The target is an SMI1/KNR4 family protein from Flavobacterium.

Target sequence: MKYKFYKEVIEDLVTLGIMPEEKKYQIIFRFGDSGWTPQKAQEIIDGVEKNKTLAADKDPYVWGNEDITVFANKNGVLLIDKMAMRAKQDVEPLELSHQEFYAFMQDFKKFIEENH

Starting minibinder sequence: MNYLERAARGIGRFIKRNGIDPEKFFEAAEIDDPEVIKAVLMLLEILPDGDLDDDDFDDAVAALRERMREEEQ

A model of the two together, with the target as the first chain:
Amino acid sequence: MKYKFYKEVIEDLVTLGIMPEEKKYQIIFRFGDSGWTPQKAQEIIDGVEKNKTLAADKDPYVWGNEDITVFANKNGVLLIDKMAMRAKQDVEPLELSHQEFYAFMQDFKKFIEENH
Amino acid sequence: MNYLERAARGIGRFIKRNGIDPEKFFEAAEIDDPEVIKAVLMLLEILPDGDLDDDDFDDAVAALRERMREEEQ
């Protein structure tokens, strides 16, 4: 998974965003938002990690905004582009391993720490 | 492939491989588009039991497409 991060400031509103560099992973740009803090990113990481170690069929971890849903259980992470669905765009939900999602979120959290 | 087929393949594959109750999934993920829900449920009905490979999912999506076409006529 390849990406770059960016910061955009418009009238005191700080937006931290992602530029995916591979079409397969385009959906991760939906994590771009205002109001990110390292704590918010860590809460998502912690939720996915806790769910990874729970017994099978325990409660999934779910996080989202209007544009994207993160659904995670012991077997993996599914990203659903709800904005694309509302617009009837041809975008398939993306499966990630826990390791792939963790690596991305840790990189993004580090960027947030440096730029929020 | 249209947005219903793509949504159904991605969601259906995840639900099927992980043994997730579809109703619980839709509620938790806040998916309320009835056409998406219907497409996912149709795909899950079409999919055979057992260990599934990518060809099984591709065949099921083709069958889903045909079922949706028939309902429009």
């Amino acid at each position: 998974m390849k990406y770059k991060f960016y910061k955009e400031v418009i009238e005191d509103l700080v937006t931290l965003g992602i530029m995916p560099e591979e079409k397969k992973y385009q959906i991760i740009f939906r994590f771009g938002d205002s109001g990110w803090t390292p704590q918010k990113a860590q809460e998502i990481i912690d939720g996915v990690e806790k769910n990874k170690t729970l017994a099978a069929d325990k409660d999934p971890y779910v996080w989202g905004n209007e544009d994207i849903t993160v659904f995670a259980n012991k077997n993996g992470v599914l990203l659903i582009d709800k904005m694309a669905m509302r617009a009837k765009q041809d975008v398939e939900p993306l499966e990630l391993s826990h390791q792939e999602f963790y690596a991305f979120m840790q990189d993004f959290k580090k960027f947030i720490e440096e730029n929020h | 492939m249209n947005y219903l087929e793509r949504a159904a393949r991605g969601i259906g594959r995840f639900i099927k491989r992980n043994g997730i109750d579809p109703e619980k999934f839709f509620e938790a993920a806040e998916i309320d588009d009835p056409e998406v829900i219907k497409a996912v449920l149709m795909l899950l009905e079409i999919l055979p039991d057992g260990d599934l490979d990518d060809d099984d999912f591709d065949d099921a999506v083709a069958a889903l497409r045909e079922r949706m076409r028939e309902e429009e006529q």

Every structure and effect described here rests on a model's prediction of the interface, not on measurement.

The first variant combines Ala7→Asp and Gly10→Leu in the binder's first helix, and computed binding goes down sharply. Both original residues are small and only graze the target near Pro93. The variant cannot be placed reliably on the target, so the cause is uncertain: the new charge, the added bulk or both may be unwelcome.

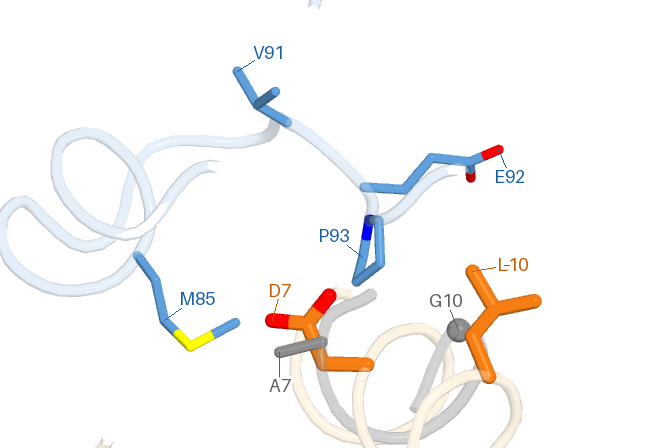
Ala7→Asp and Gly10→Leu near target Met85, Val91, Glu92 and Pro93, with old side chains gray, new ones orange and target residues blue. Throughout, dashed lines are the polar contacts of just the one model drawn; the description keeps to bonds found in a majority of the models.

With Tyr3→Phe, near the start of the same helix, predicted binding is reduced. Tyrosine rests against target Lys88, while phenylalanine also reaches Met85 and Gln89, and binder Arg6 loses touch with target Val91. Since the ring's wider contact brings no benefit, the missing hydroxyl may matter.

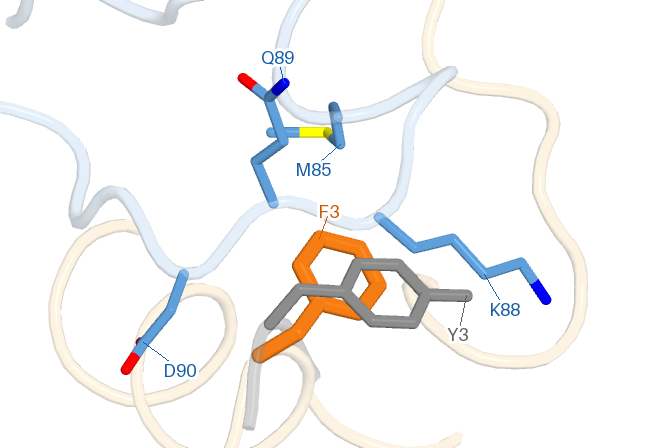
Tyr3→Phe beside target Met85, Lys88 and Gln89.

Tyr3→Thr also lowers computed binding. Threonine lies against target Lys88 and Gln89 and hydrogen-bonds to their backbone, but binder Arg6 and Phe14 lose contact with target Val91 and Gly76, respectively. A small polar side chain apparently cannot stand in for the ring.

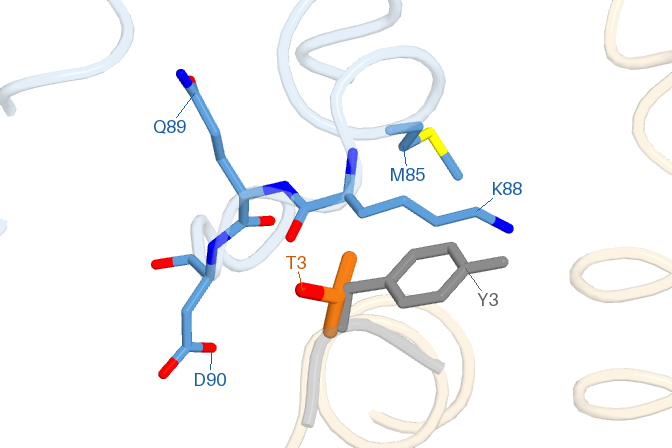
Tyr3→Thr with target Lys88, Gln89 and Asp90.

When Tyr3→Gln is paired with Phe14→Tyr, predicted binding is reduced. Binder Phe14, further along the first helix, ordinarily sits against target Phe71, Gly76, Leu78 and Glu95. A hydroxyl might suit that partly hydrophobic patch poorly, but the variant has no dependable modelled placement, and losing the ring at position 3 could equally be responsible.

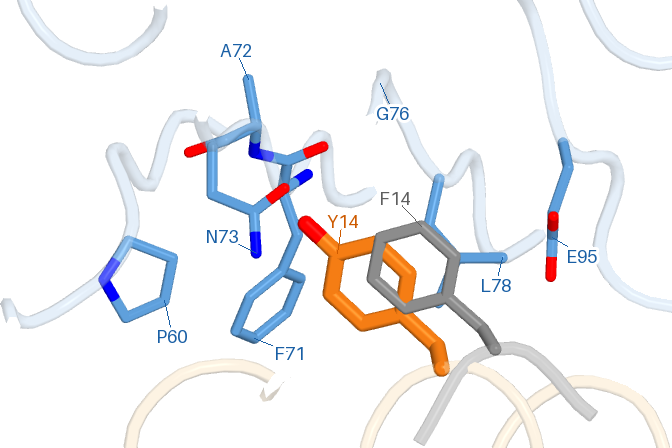
Phe14→Tyr among target Phe71, Gly76, Leu78 and Glu95.

Tyr3→Phe returns alongside Arg13→Thr, and computed binding goes down. The phenylalanine touches target Met85 and Lys88, while threonine gives up the arginine's salt bridge to target Glu92. Because Tyr3→Phe is unfavorable alone, the decline cannot be assigned to the lost bridge.

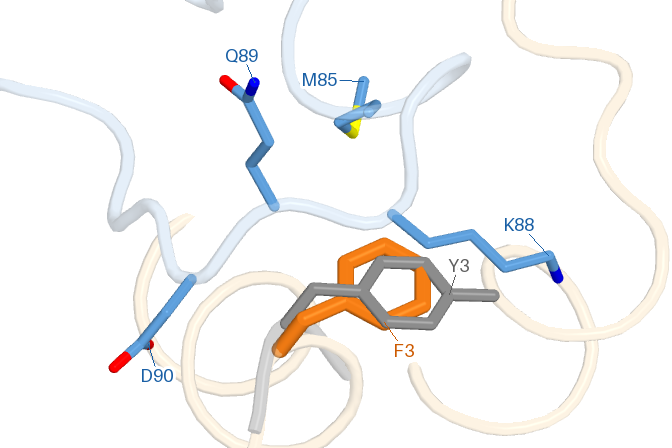
Tyr3→Phe near target Met85 and Lys88.

Tyr3→Trp leaves predicted binding about the same. Tryptophan leans on target Lys88 as tyrosine does. Both offer a large aromatic surface with a hydrogen-bond donor, a combination that phenylalanine and threonine lack and that this position may prefer. The starting sequence remains the best design so far.

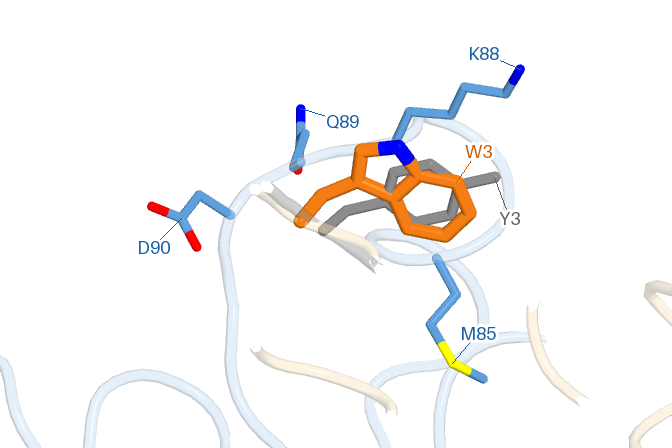
Tyr3→Trp beside target Lys88 and Gln89.

With Arg6→Ser, in the first helix, computed binding goes up markedly. Arginine stretches along target Asp90, Val91 and Glu92, forming salt bridges with both acids. Serine instead hydrogen-bonds to Asp90 and still touches Glu92, while binder Tyr3 gains contact with target Gln89. A short side chain may let the helix settle more comfortably against this target loop, outweighing the lost charge pairs. This variant becomes the best design so far.

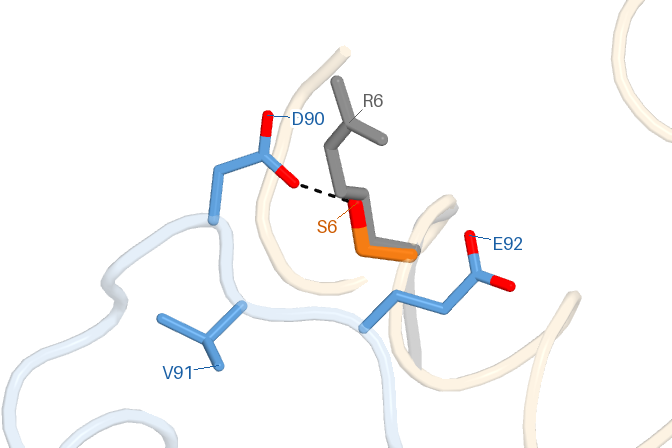
Arg6→Ser facing target Asp90, Val91 and Glu92.

Adding Phe14→Met and Val36→Arg to that design reduces predicted binding. Methionine keeps contact with target Leu78 and Glu95 but trades Phe71 for Pro93. In the binder's third helix, arginine replaces valine's nonpolar contact with target Met85 by a hydrogen bond to its backbone. The binder shifts, and its Ser6 and Arg9 no longer nestle against target Glu92. Either edit could be disturbing a hydrophobic support.

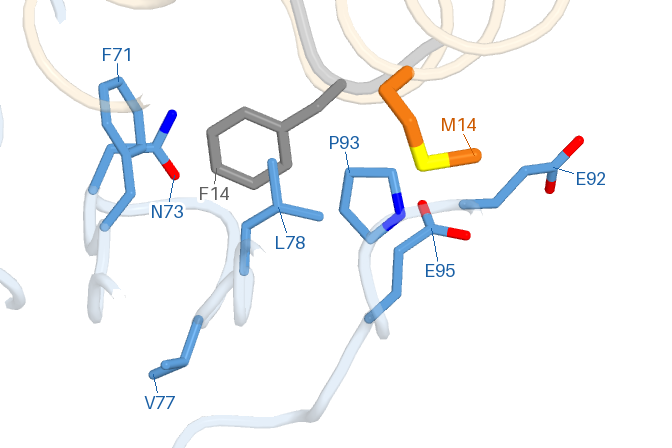
Phe14→Met among target Phe71, Leu78, Pro93 and Glu95.

Ile11→Ala and Lys24→Gln together send computed binding down. In the first helix, isoleucine presses against target Pro93, which alanine hardly reaches. Position 24, in the second helix, makes no lasting target contact with either side chain. The lost hydrophobic bulk is therefore the likelier cause, although the edits are not tested separately.

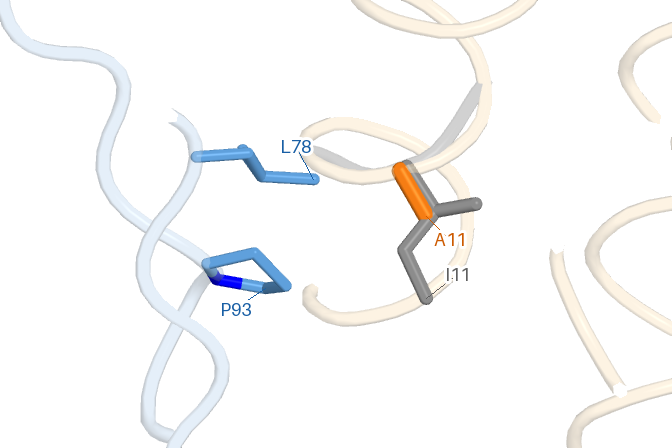
Ile11→Ala near target Leu78 and Pro93.

For Tyr3→Asp, predicted binding is reduced. In the best design so far, the tyrosine lies across target Met85, Lys88 and Gln89, whereas aspartate only brushes the target loop. New salt bridges from binder Asp33 and Glu35 to target Lys88 do not compensate, again suggesting that a large ring is valuable here.

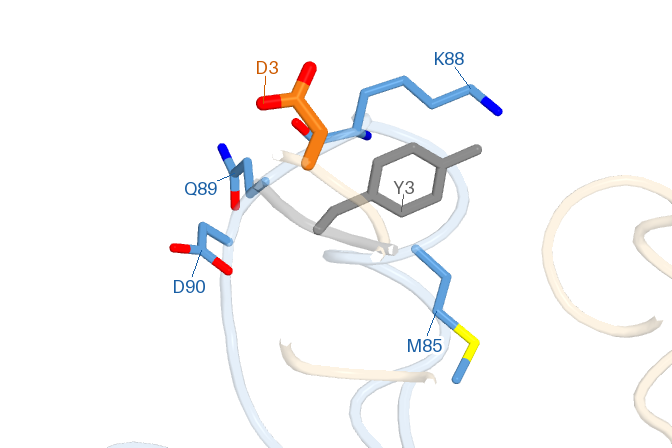
Tyr3→Asp with target Met85, Lys88, Gln89 and Asp90.

After Arg13→Lys, computed binding is essentially unchanged. Lysine loses the salt bridge to target Glu92 and finds no stable partner, so that particular bridge seems dispensable, at least while the positive charge remains. Arginine is retained.

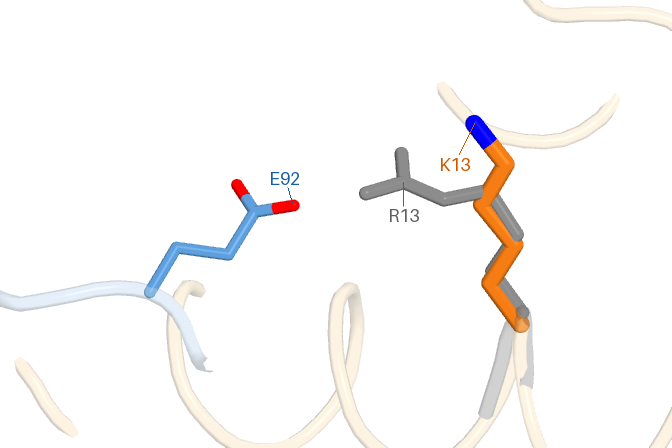
Arg13→Lys and target Glu92.

Arg13→Glu reverses that charge, and computed binding goes down. Glutamate holds no contact with the target, and binder Arg9, one helical turn away, also loses its salt bridge to target Glu92. Given that lysine is tolerated, repulsion between the two acids is a plausible explanation.

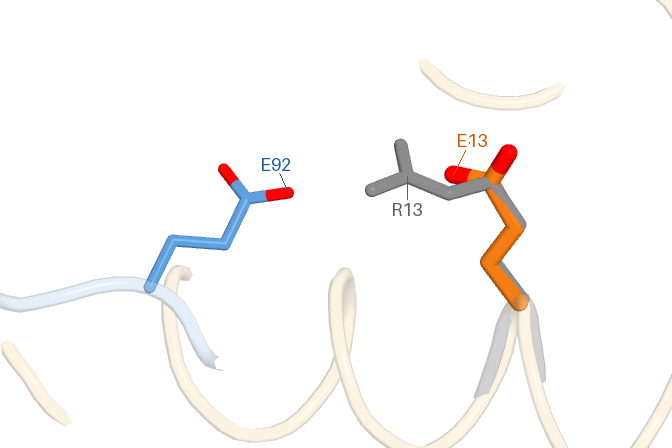
Arg13→Glu and target Glu92.

Predicted binding holds roughly steady with Arg9→Lys. Lysine still lies against target Glu92, though without arginine's salt bridge. As at position 13, a nearby positive charge may be sufficient. The edit is not carried forward.

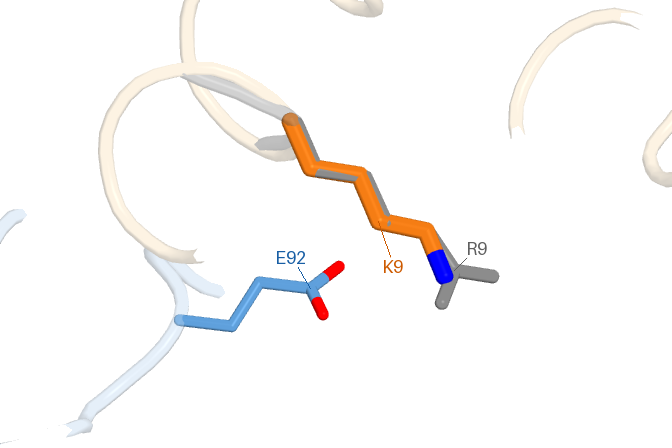
Arg9→Lys beside target Glu92.

The next variant joins Asn2→Thr with Ala28→Leu, and predicted binding is improved. Position 2, just ahead of the first helix, only skims target Asp90 in either form. In the second helix, alanine scarcely reaches target Val62 and Phe71, whereas leucine fits against Pro60 and Phe71; binder Ile31 also gains contact with target Ile80. Broader hydrophobic contact is a reasonable explanation, but neither edit is isolated. Both enter the best design so far.

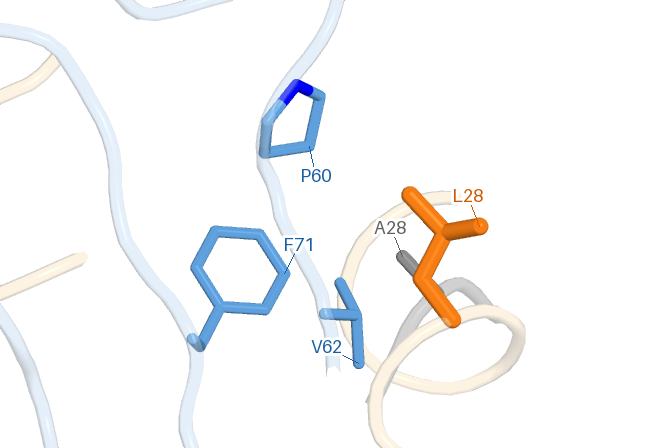
Ala28→Leu near target Pro60, Val62 and Phe71.

Under Asn18→His and Phe25→Asp, computed binding falls steeply. In the first helix, asparagine hydrogen-bonds to target Asn73 and Asn75; histidine touches both but bonds only to Asn75. In the second helix, phenylalanine covers target Phe71, Leu78 and Ile80, while aspartate reaches only Phe71, and binder Leu28 loses its contact with that ring. Placing a charge on this nonpolar patch is probably costly, though the histidine may contribute. Neither edit is kept.

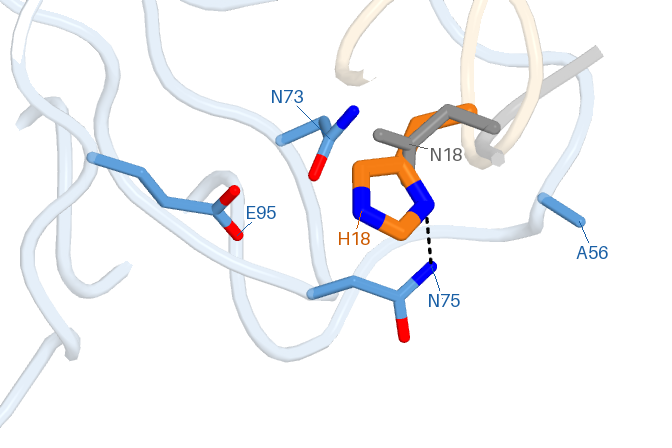
Asn18→His with target Asn73, Asn75 and Glu95.

With Ala7→Phe, computed binding goes up. Where alanine makes only glancing contact with target Met85 and Pro93, the ring fits among Ile80, Asp81, Ala84, Met85 and Pro93. It appears to fill a largely hydrophobic space, enough to offset binder Tyr3 losing contact with target Met85 and binder Ile11 with target Pro93. The edit is kept.

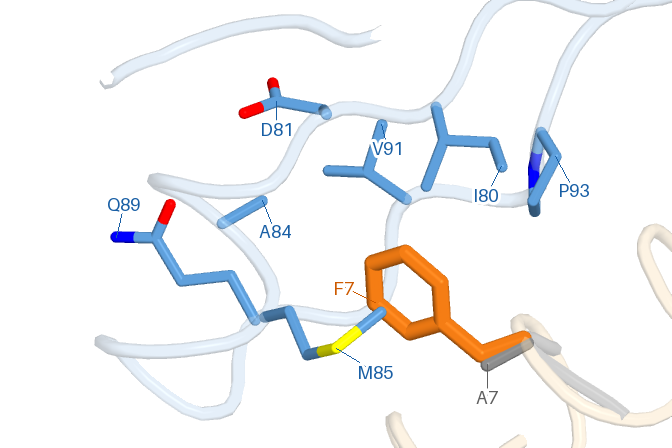
Ala7→Phe among target Ile80, Asp81, Ala84, Met85 and Pro93.

The best design overall carries Asn2→Thr, Arg6→Ser, Ala7→Phe and Ala28→Leu. Its predicted binding is greatly improved over the start, and its interface is modelled with confidence.

Final sequence: MTYLESFARGIGRFIKRNGIDPEKFFELAEIDDPEVIKAVLMLLEILPDGDLDDDDFDDAVAALRERMREEEQ

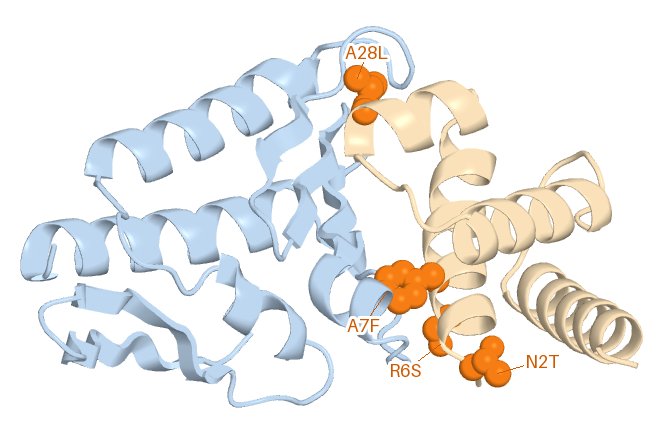
The final complex, with the target pale blue, the binder pale orange and side chains that differ from the start as orange spheres.

The predictions favor a binder that covers the target's hydrophobic surface with large nonpolar side chains. Binder Phe14, Phe25 and Leu28 gather around target Phe71 and between them reach Pro60, Leu78 and Ile80, although the evidence for each comes from paired edits. Binder Phe7, favorable on its own, extends this cover to target Ala84, Met85 and Pro93.

Along the target loop from Lys88 to Glu92, the predictions favor tyrosine or tryptophan at binder position 3, a small polar serine over arginine at 6, and arginine or lysine at 9 and 13. Elsewhere, binder Asn18 supplies hydrogen bonds to target Asn73 and Asn75. The changes they most clearly disfavor are phenylalanine, threonine or aspartate at binder position 3 and a negative charge at 13. With less certainty, because the edits come in pairs, they also argue against aspartate at 7 or 25, added bulk at 10, a smaller side chain at 11, and replacing binder Phe14 or Val36.